An arginine on a helix of the target, with a long greasy stem and a charged tip, offers a binder both a packing surface and a hydrogen-bonding partner. The target is an insertion element IS402-like domain-containing protein from Burkholderiaceae, possibly just one domain of it, and the binder is a nanobody. Every structure and outcome here is a computer prediction, unconfirmed by experiment.

Target sequence: MRAFARAPLFREVTDTEWQLIAPLLPELQGRVENRGRPGADARAVFNGMLWVLYSRSSWHAMPDRYPSFQTCHRRYRKWYDSGALKRVTVALSDSIGHELYELIRSRTAWYSSL

Starting nanobody: DVQLVESGGGLVQPGGSLRLSCAYSGSTGRLLLMDWYRQAPGKERELVAGIVPSSSGYADSTNYADSVKGRFTISRDSAKNTVYLQMNSLKPEDTAVYYCNALYKRGDKSYLYWGQGTQVTVSS

Folding the sequences together gives this model.
């Protein structure tokens, strides 16, 4: 598969970016927020997903500092199928959103062209 | 507070057409995305069509689920604060409750709103 003309640089989401995307993740919708517990887990999963997308690696190569690759892969598929990832890329359009869209599109068949 | 009101659902024969409307109001934030979802009995809610307003860094862009592409058209009338889903060549498998969904940004936070849904039934 053809990569970007230059490799995008991986980094974890900022606090501001996380505030924009956390309400869009199914696991966090409709929940009474308990500070640090479900949000921190979901953020770690999201950053693990970013690592996989940006490194263009297999899920099983994901570093041990992230939740298990099985968890991250399952959450990625659920977020993709529910439309949450689309919403995330739009919410981050002022930062990594366009880049993230292209990385997801190249790895997983997404929407057909108009 | 944001309110989404769907309308236009109903009973229609196979091959027929319906136009769904989603009126949106009450926001002090920026609208980033409007989507239509549907949920058939016993199934998970699925994305049908979406529109991203040009003010989100894109020209108004649309996208469709493969199962509806070529039959459904999403459009936006910003003057009326309304998004439409034109559904043509309807099939029994299009039977579902259709939901409007809106993503807003206010400051550094995003907000996701759902309408109450409108029933579409395609039956002979």
């Amino acid at each position: 598969m053809r990569a970007f003309a230059r490799a995008p640089l991986f980094r974890e989401v900022t606090d501001t970016e996380w505030q924009l995307i956390a309400p869009l993740l199914p696991e966090l919708q409709g929940r009474v927020e308990n500070r640090g517990r479900p949000g921190a887990d979901a953020r770690a999963v999201f950053n693990g997903m970013l690592w996989v997308l940006y490194s263009r690696s297999s899920w099983h190569a994901m570093p041990d500092r992230y939740p298990s690759f099985q968890t991250c892969h399952r959450r990625y598929r659920k977020w993709y199928d529910s439309g949450a990832l689309k919403r995330v890329t739009v919410a981050l359009s002022d930062s990594i959103g366009h880049e993230l869209y292209e990385l997801i599109r190249s790895r997983t068949a997404w929407y057909s062209s108009l | 507070d944001v309110q989404l009101v769907e309308s236009g659902g109903g009973l229609v024969q196979p091959g027929g057409s319906l136009r769904l409307s989603c009126a949106y109001s009450g926001s002090t934030g920026r609208l980033l995305l409007m989507d239509w979802y549907r949920q058939a009995p016993g199934k998970e809610r699925e994305l049908v069509a979406g529109i991203v307003p040009s003010s989100s860094g894109y020209a108004d862009s649309t996208n469709y689920a493969d199962s509806v592409k070529g039959r459904f058209t999403i459009s936006r009338d910003s003057a009326k604060n309304t998004v439409y889903l034109q559904m043509n060549s309807l099939k029994p498998e299009d039977t579902a409750v259709y939901y409007c969904n809106a993503l807003y940004k206010r400051g550094d936070k995003s907000y996701l709103y759902w309408g109450q849904g409108t029933q579409v039934t395609v039956s002979s």

Numbering runs sequentially along each chain, without an antibody scheme. The arginine is target R87, and at the start the binder's L33, L103 and L112 rest against it while Y37 hydrogen-bonds to it. Each round mutates the reference, the best binder so far, beginning with the starting nanobody.

## Round 1

Q: What does L103A+K105T do in CDR3?

A: Predicted binding is weaker, and the variant has no reliable pose. L103 lies against target L24 and R87, while K105 lies on target L20 and forms a salt bridge with target D94. The shorter replacements probably cannot reach as far, and threonine has no charge. The reference stays.

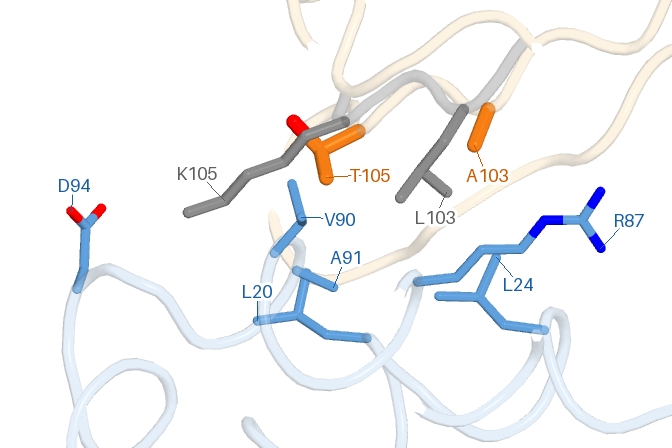
L103A+K105T near target L20, L24, R87 and D94, with old side chains gray, new ones orange and target residues blue. Each close-up shows one of several predicted models, with close polar atoms joined by dashes; the description keeps to bonds found in a majority of the models.

## Round 2

Q: How does K105R+K109R, also in CDR3, fare?

A: It is predicted to be helpful and becomes the reference. R105 keeps the lysine's contacts with target L20 and D94, and its broad charged tip may suit the aspartate better. R109 brushes target P23 as well as Q19 and L20. Either mutation could supply the gain.

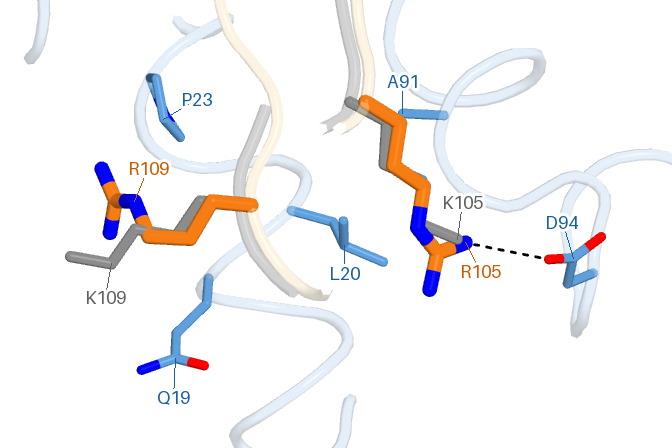
K105R+K109R near target Q19, L20, P23 and D94.

## Round 3

Q: What follows from D35Y+R105P, in CDR1 and CDR3?

A: The predicted effect is strongly negative, so both are dropped. D35 pairs with target K86 and R105 with target D94. Neither replacement can form a salt bridge, and proline also constrains the backbone, which may explain why no dependable pose emerges.

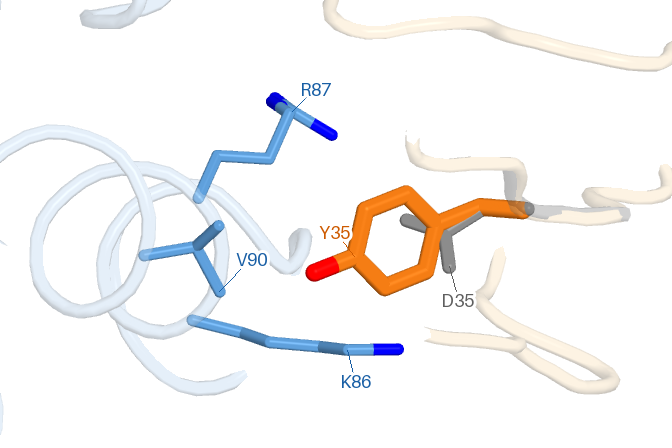
D35Y laid onto the reference pose, near target K86, R87 and V90.

## Round 4

Q: How does L32F+S110A, in the same loops, compare?

A: It scores far below the reference and is discarded, its placement uncertain. L32 packs against target V90, where a ring may be too bulky. S110 sits on target L20 and hydrogen-bonds to its backbone, using a hydroxyl that alanine lacks.

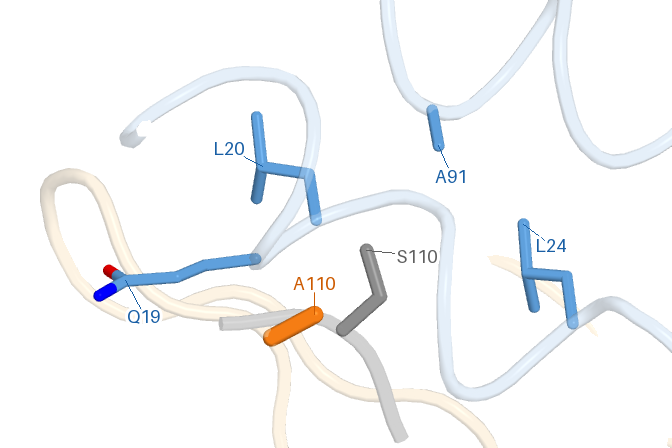
S110A near target Q19, L20, L24 and A91.

## Round 5

Q: What if the pairing is L32F+N101Y?

A: Predicted binding is much weaker, with no trustworthy pose, and the reference stands. N101 in CDR3 only grazes target R87, so tyrosine may crowd that spot. Phenylalanine again replaces the leucine on target V90, but its share of the loss is unknown.

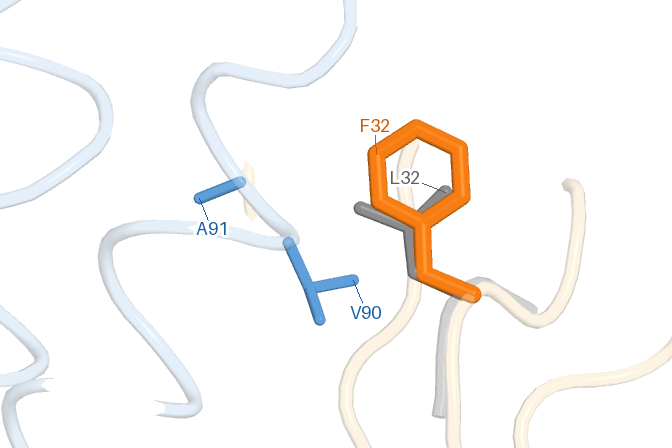
L32F laid onto the reference pose, near target V90 and A91.

## Round 6

Q: What does R105V+S110A do to CDR3?

A: The pair is predicted to be very harmful and is not kept. No clear pose remains. Both positions meet target L20, and although the replacements are hydrophobic, they supply neither the charge for target D94 nor the hydroxyl for the L20 backbone.

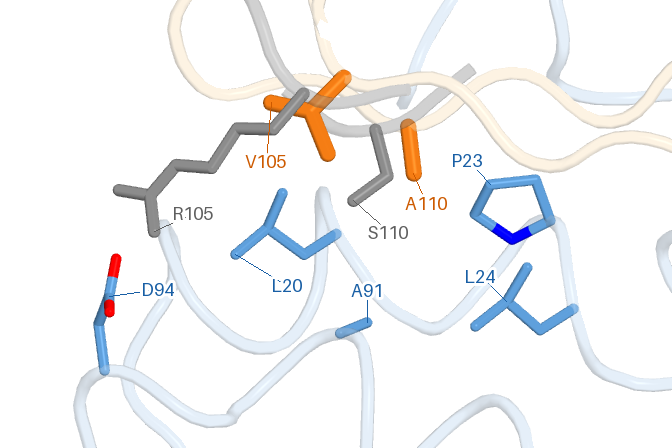
R105V+S110A near target L20, L24 and D94.

## Round 7

Q: How does L32F+L112R turn out?

A: It scores far below the reference, which stays. L112 in CDR3 leans on target R87, so an arginine there would bring like charges together. The pose is too uncertain to confirm this, and L32F, beside target V90, remains a suspect.

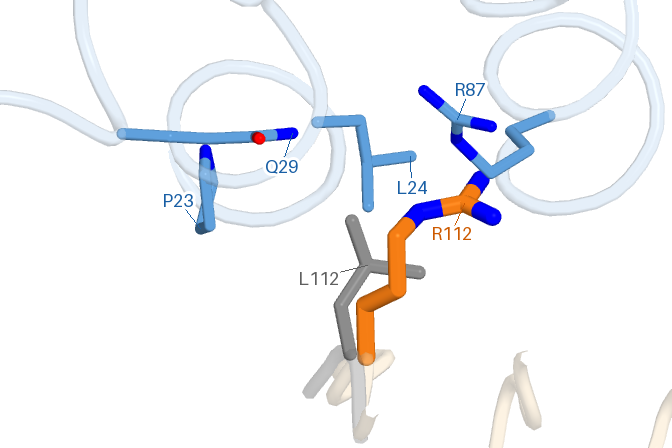
L112R laid onto the reference pose, near target P23, L24, Q29 and R87.

## Round 8

Q: What comes of L103I+R105Q?

A: It is predicted to be strongly deleterious and is set aside, without a settled pose. L103 fits against target L24, R87 and V90, and isoleucine, branching nearer the backbone, may fit that space poorly. Glutamine can hydrogen-bond but offers target D94 no charge.

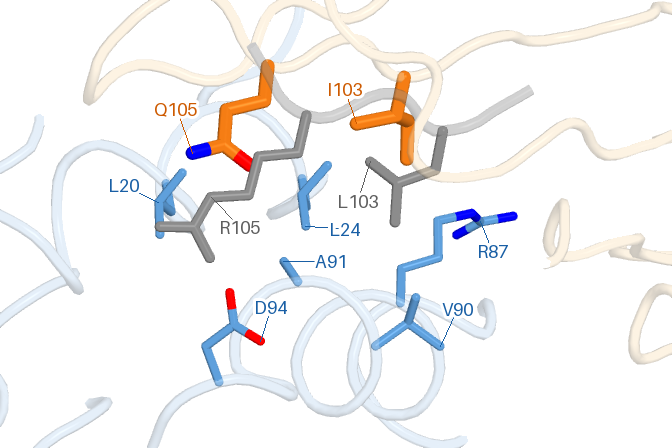
L103I+R105Q near target L20, L24, R87, V90 and D94.

## Round 9

Q: What is the effect of R30H+S110Q?

A: Predicted binding is far weaker, and neither mutation is kept. R30 in CDR1 forms a salt bridge with target D94, which a shorter, mostly neutral histidine is unlikely to maintain. Glutamine may be too long for serine's place against target L20. The variant cannot be positioned reliably.

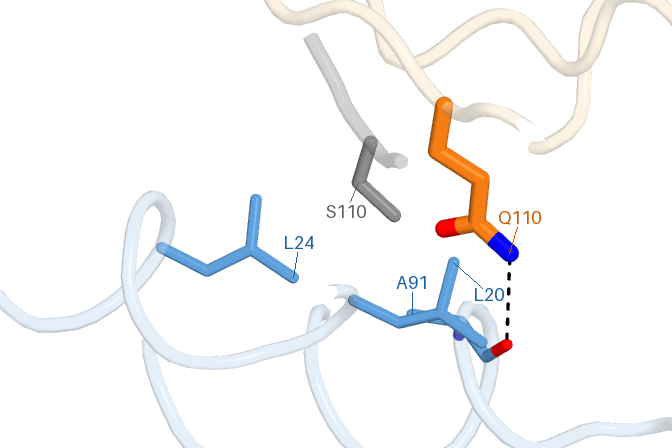
S110Q near target L20, L24 and A91.

## Round 10

Q: How does L33R+S110F perform?

A: The predicted effect is large and negative, leaving the reference unchanged. L33 in CDR1 packs on target K86, R87 and V90, a positively charged neighborhood likely to repel arginine. Phenylalanine replaces the hydroxyl at target L20 with a large ring. No credible pose results.

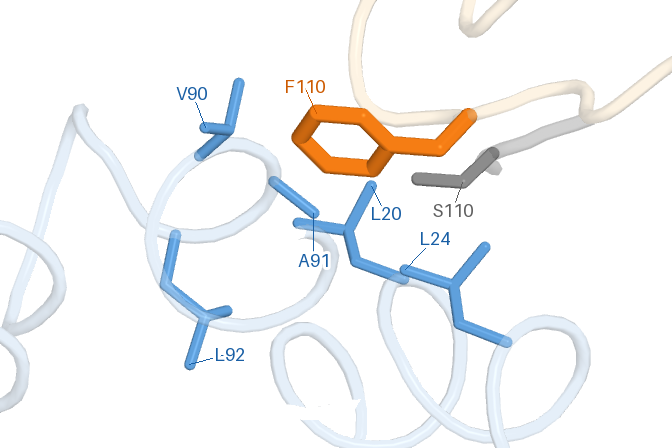
S110F laid onto the reference pose, near target L20, L24, V90 and A91.

## Round 11

Q: What happens with L103V+L112F?

A: It is predicted to be very harmful and is dropped, its pose unresolved. Both leucines rest on target R87, and L103 also reaches target L24 and V90. The replacements stay hydrophobic, one smaller and one larger, which suggests that shape matters here.

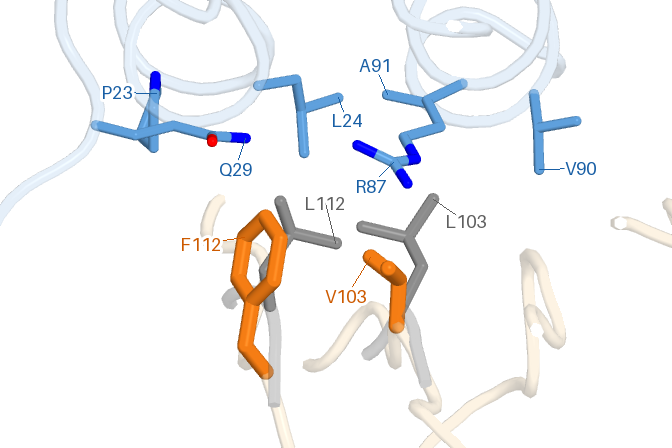
L103V+L112F near target P23, L24, R87 and V90.

## Round 12

Q: Where does S110Q+L112E land?

A: It scores far below the reference and goes no further. Glutamate might seem to complement target R87, but it replaces leucine's packing with a charge that is costly to bury. Glutamine may also disrupt the bond to target L20. Without a firm pose, neither explanation can be checked.

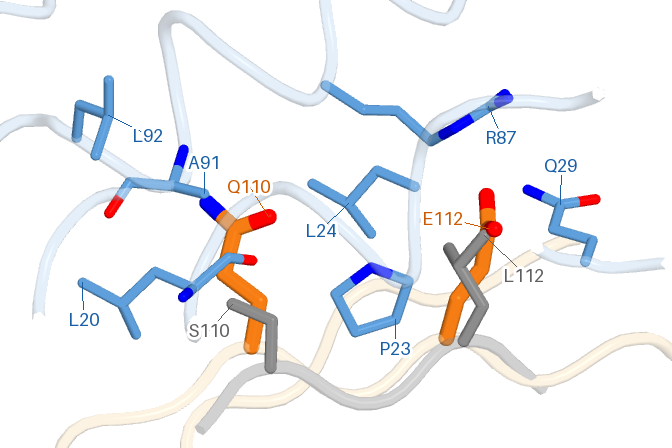
S110Q+L112E laid onto the reference pose, near target L20, L24 and R87.

## Round 13

Q: What does L33I+S110R yield?

A: Predicted binding is much weaker, the pose is doubtful, and the reference holds. Isoleucine reshapes the side chain that meets target K86, R87 and V90. Arginine is probably too large for the spot where serine approaches the backbone of target L20.

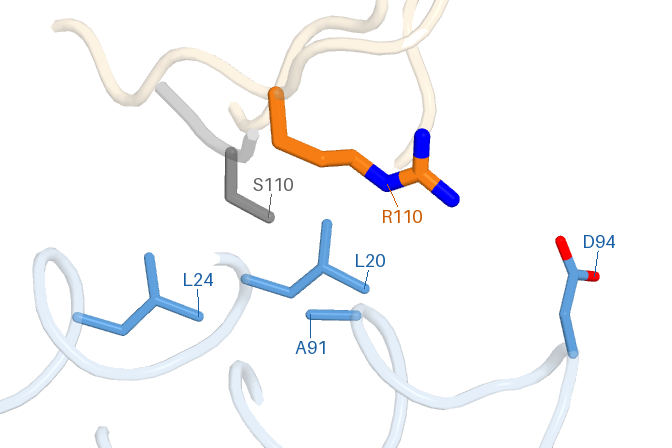
S110R laid onto the reference pose, near target L20, L24 and D94.

## Round 14

Q: How does S55R+D108N, in CDR2 and CDR3, fare?

A: It is predicted to be beneficial and becomes the reference. Position 55 has no consistent target contact before or after, and N108 skims target T16, Q19 and L20 just as the aspartate does. Both mutations make the binder more positive, but the contacts do not explain the gain.

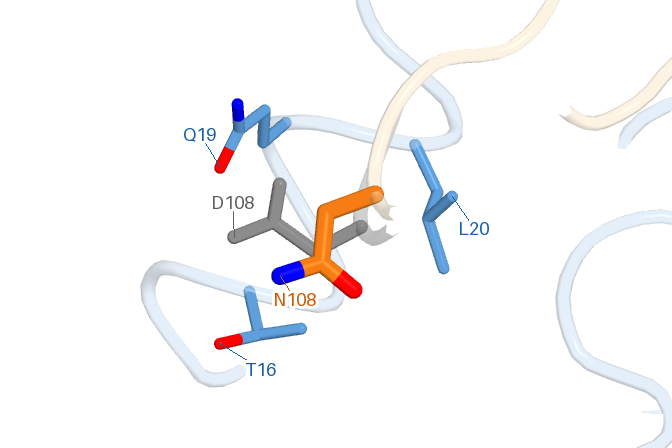
D108N near target T16, Q19 and L20.

## Round 15

Q: What does R55S+S110A do?

A: The predicted effect is strongly negative, so R55 and S110 stay. A110 packs on target L20 but loses the backbone hydrogen bond. Elsewhere, L33 leaves target K86, L103 leaves target V90 and L112 leaves target L24. The serine may hold the interface in register, though reverting position 55, which has no stable contact either way, could also contribute.

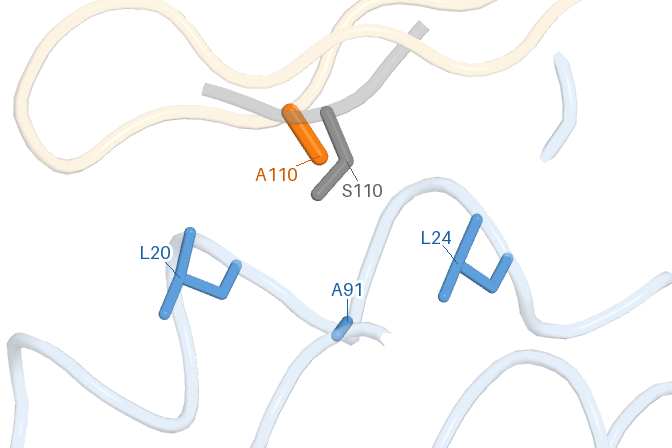
S110A near target L20, L24 and A91.

## Round 16

Q: How does R105K+Y111F in CDR3 compare?

A: It scores below the reference and is not adopted. K105 keeps the contacts with target L20 and D94, R30 gains a salt bridge to that aspartate, and binder position 111 has no lasting target contact in either form. These contacts leave the loss unexplained, although it agrees with round 2 in hinting at a preference for arginine at 105.

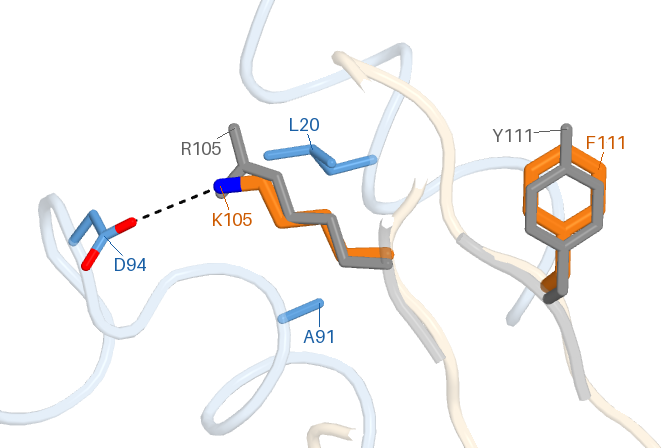
R105K+Y111F near target L20, A91 and D94.

## Round 17

Q: What follows from V52I+Y58G in CDR2?

A: Predicted binding is stronger, and both mutations enter the reference. V52 only just reaches target V90, whereas isoleucine, a carbon larger, packs against it. That plausibly helps, but G58 may also alter the loop, even though neither it nor the tyrosine holds a target contact.

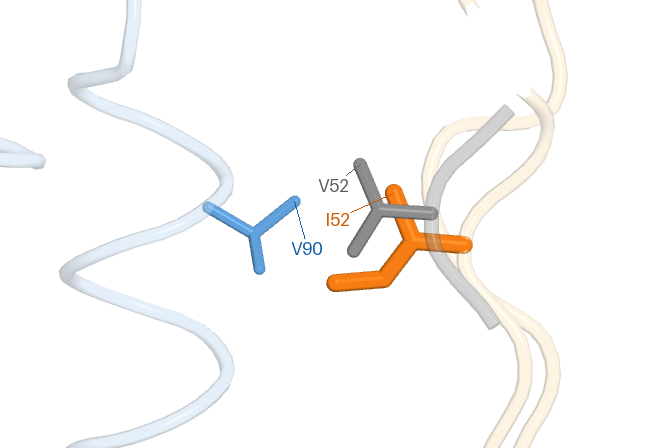
V52I near target V90.

## Round 18

Q: What is the effect of S56T+Y104F, in CDR2 and CDR3?

A: It is predicted to be neutral, and the reference stays. Neither position engages the target steadily, before or after. L32 loses its packing on target V90 and Y37 its hydrogen bond to the backbone of target S82, with no evident cost.

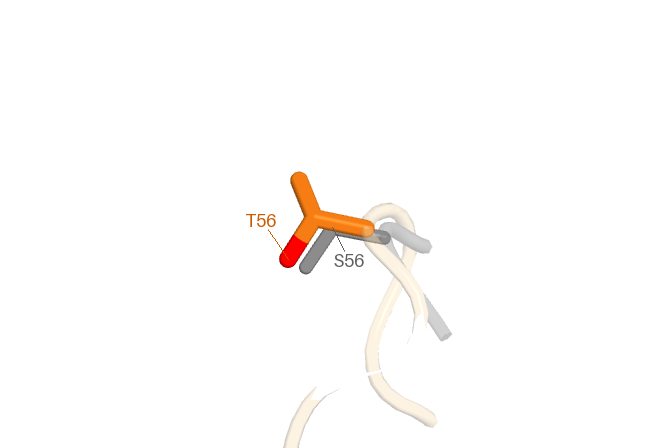
S56T, with no target residue close enough to be drawn.

## Round 19

Q: What comes of L33G+L112V?

A: It is predicted to be strongly deleterious and is discarded, with no convincing pose. Glycine removes the side chain lying on target K86, R87 and V90, and valine shortens the one on target L24 and R87. Both probably leave gaps around the arginine.

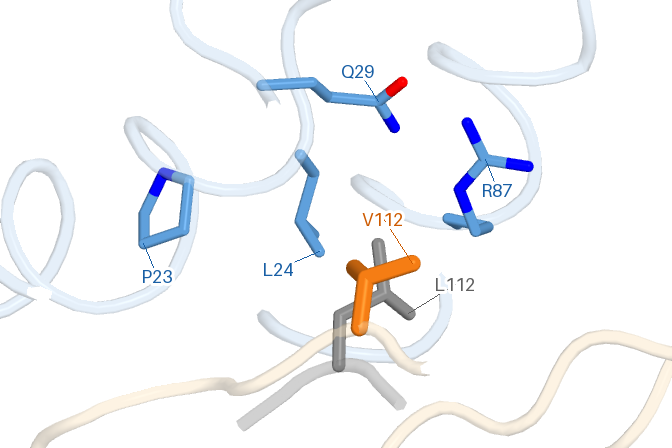
L112V near target P23, L24, Q29 and R87.

## What the target wants

The best design is the reference from round 17, carrying V52I+S55R+Y58G+K105R+D108N+K109R. It scores far above the start, and its modelled interface is confident.

Final nanobody: DVQLVESGGGLVQPGGSLRLSCAYSGSTGRLLLMDWYRQAPGKERELVAGIIPSRSGGADSTNYADSVKGRFTISRDSAKNTVYLQMNSLKPEDTAVYYCNALYRRGNRSYLYWGQGTQVTVSS

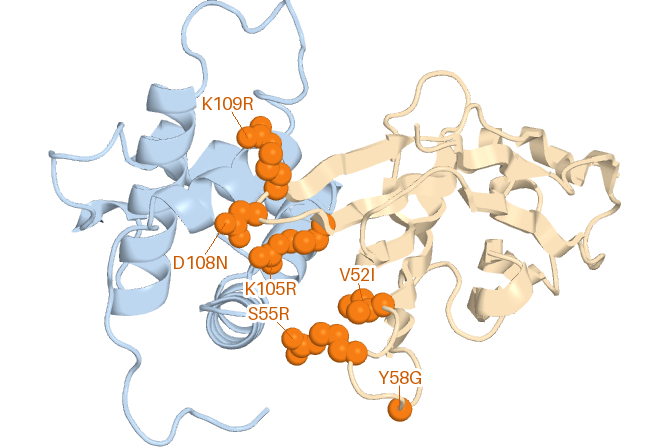
The final complex, with the target pale blue, the binder pale orange and side chains that differ from the start as orange spheres.

The predictions favor a close hydrophobic fit over target L24, V90 and the stems of K86 and R87, supplied by binder leucines 32, 33, 103 and 112 together with I52. Polar partners surround this patch. Binder D35 and N63 engage target K86, Y37 and N101 hydrogen-bond to target R87, and Y37 also reaches the backbone of target S82.

At target L20 and D94, the predictions favor a small hydroxyl at binder position 110 and a long, positive side chain at 105, probably arginine. Binder R55 also forms a salt bridge with D94 in the final model, although none is steady when it first appears.

Since mutations come in pairs, individual blame is uncertain. Still, the predictions argue against reshaping or charging the contact leucines, replacing S110, or removing the charges that meet target K86 and D94. They favor keeping that core intact and making changes around its edge.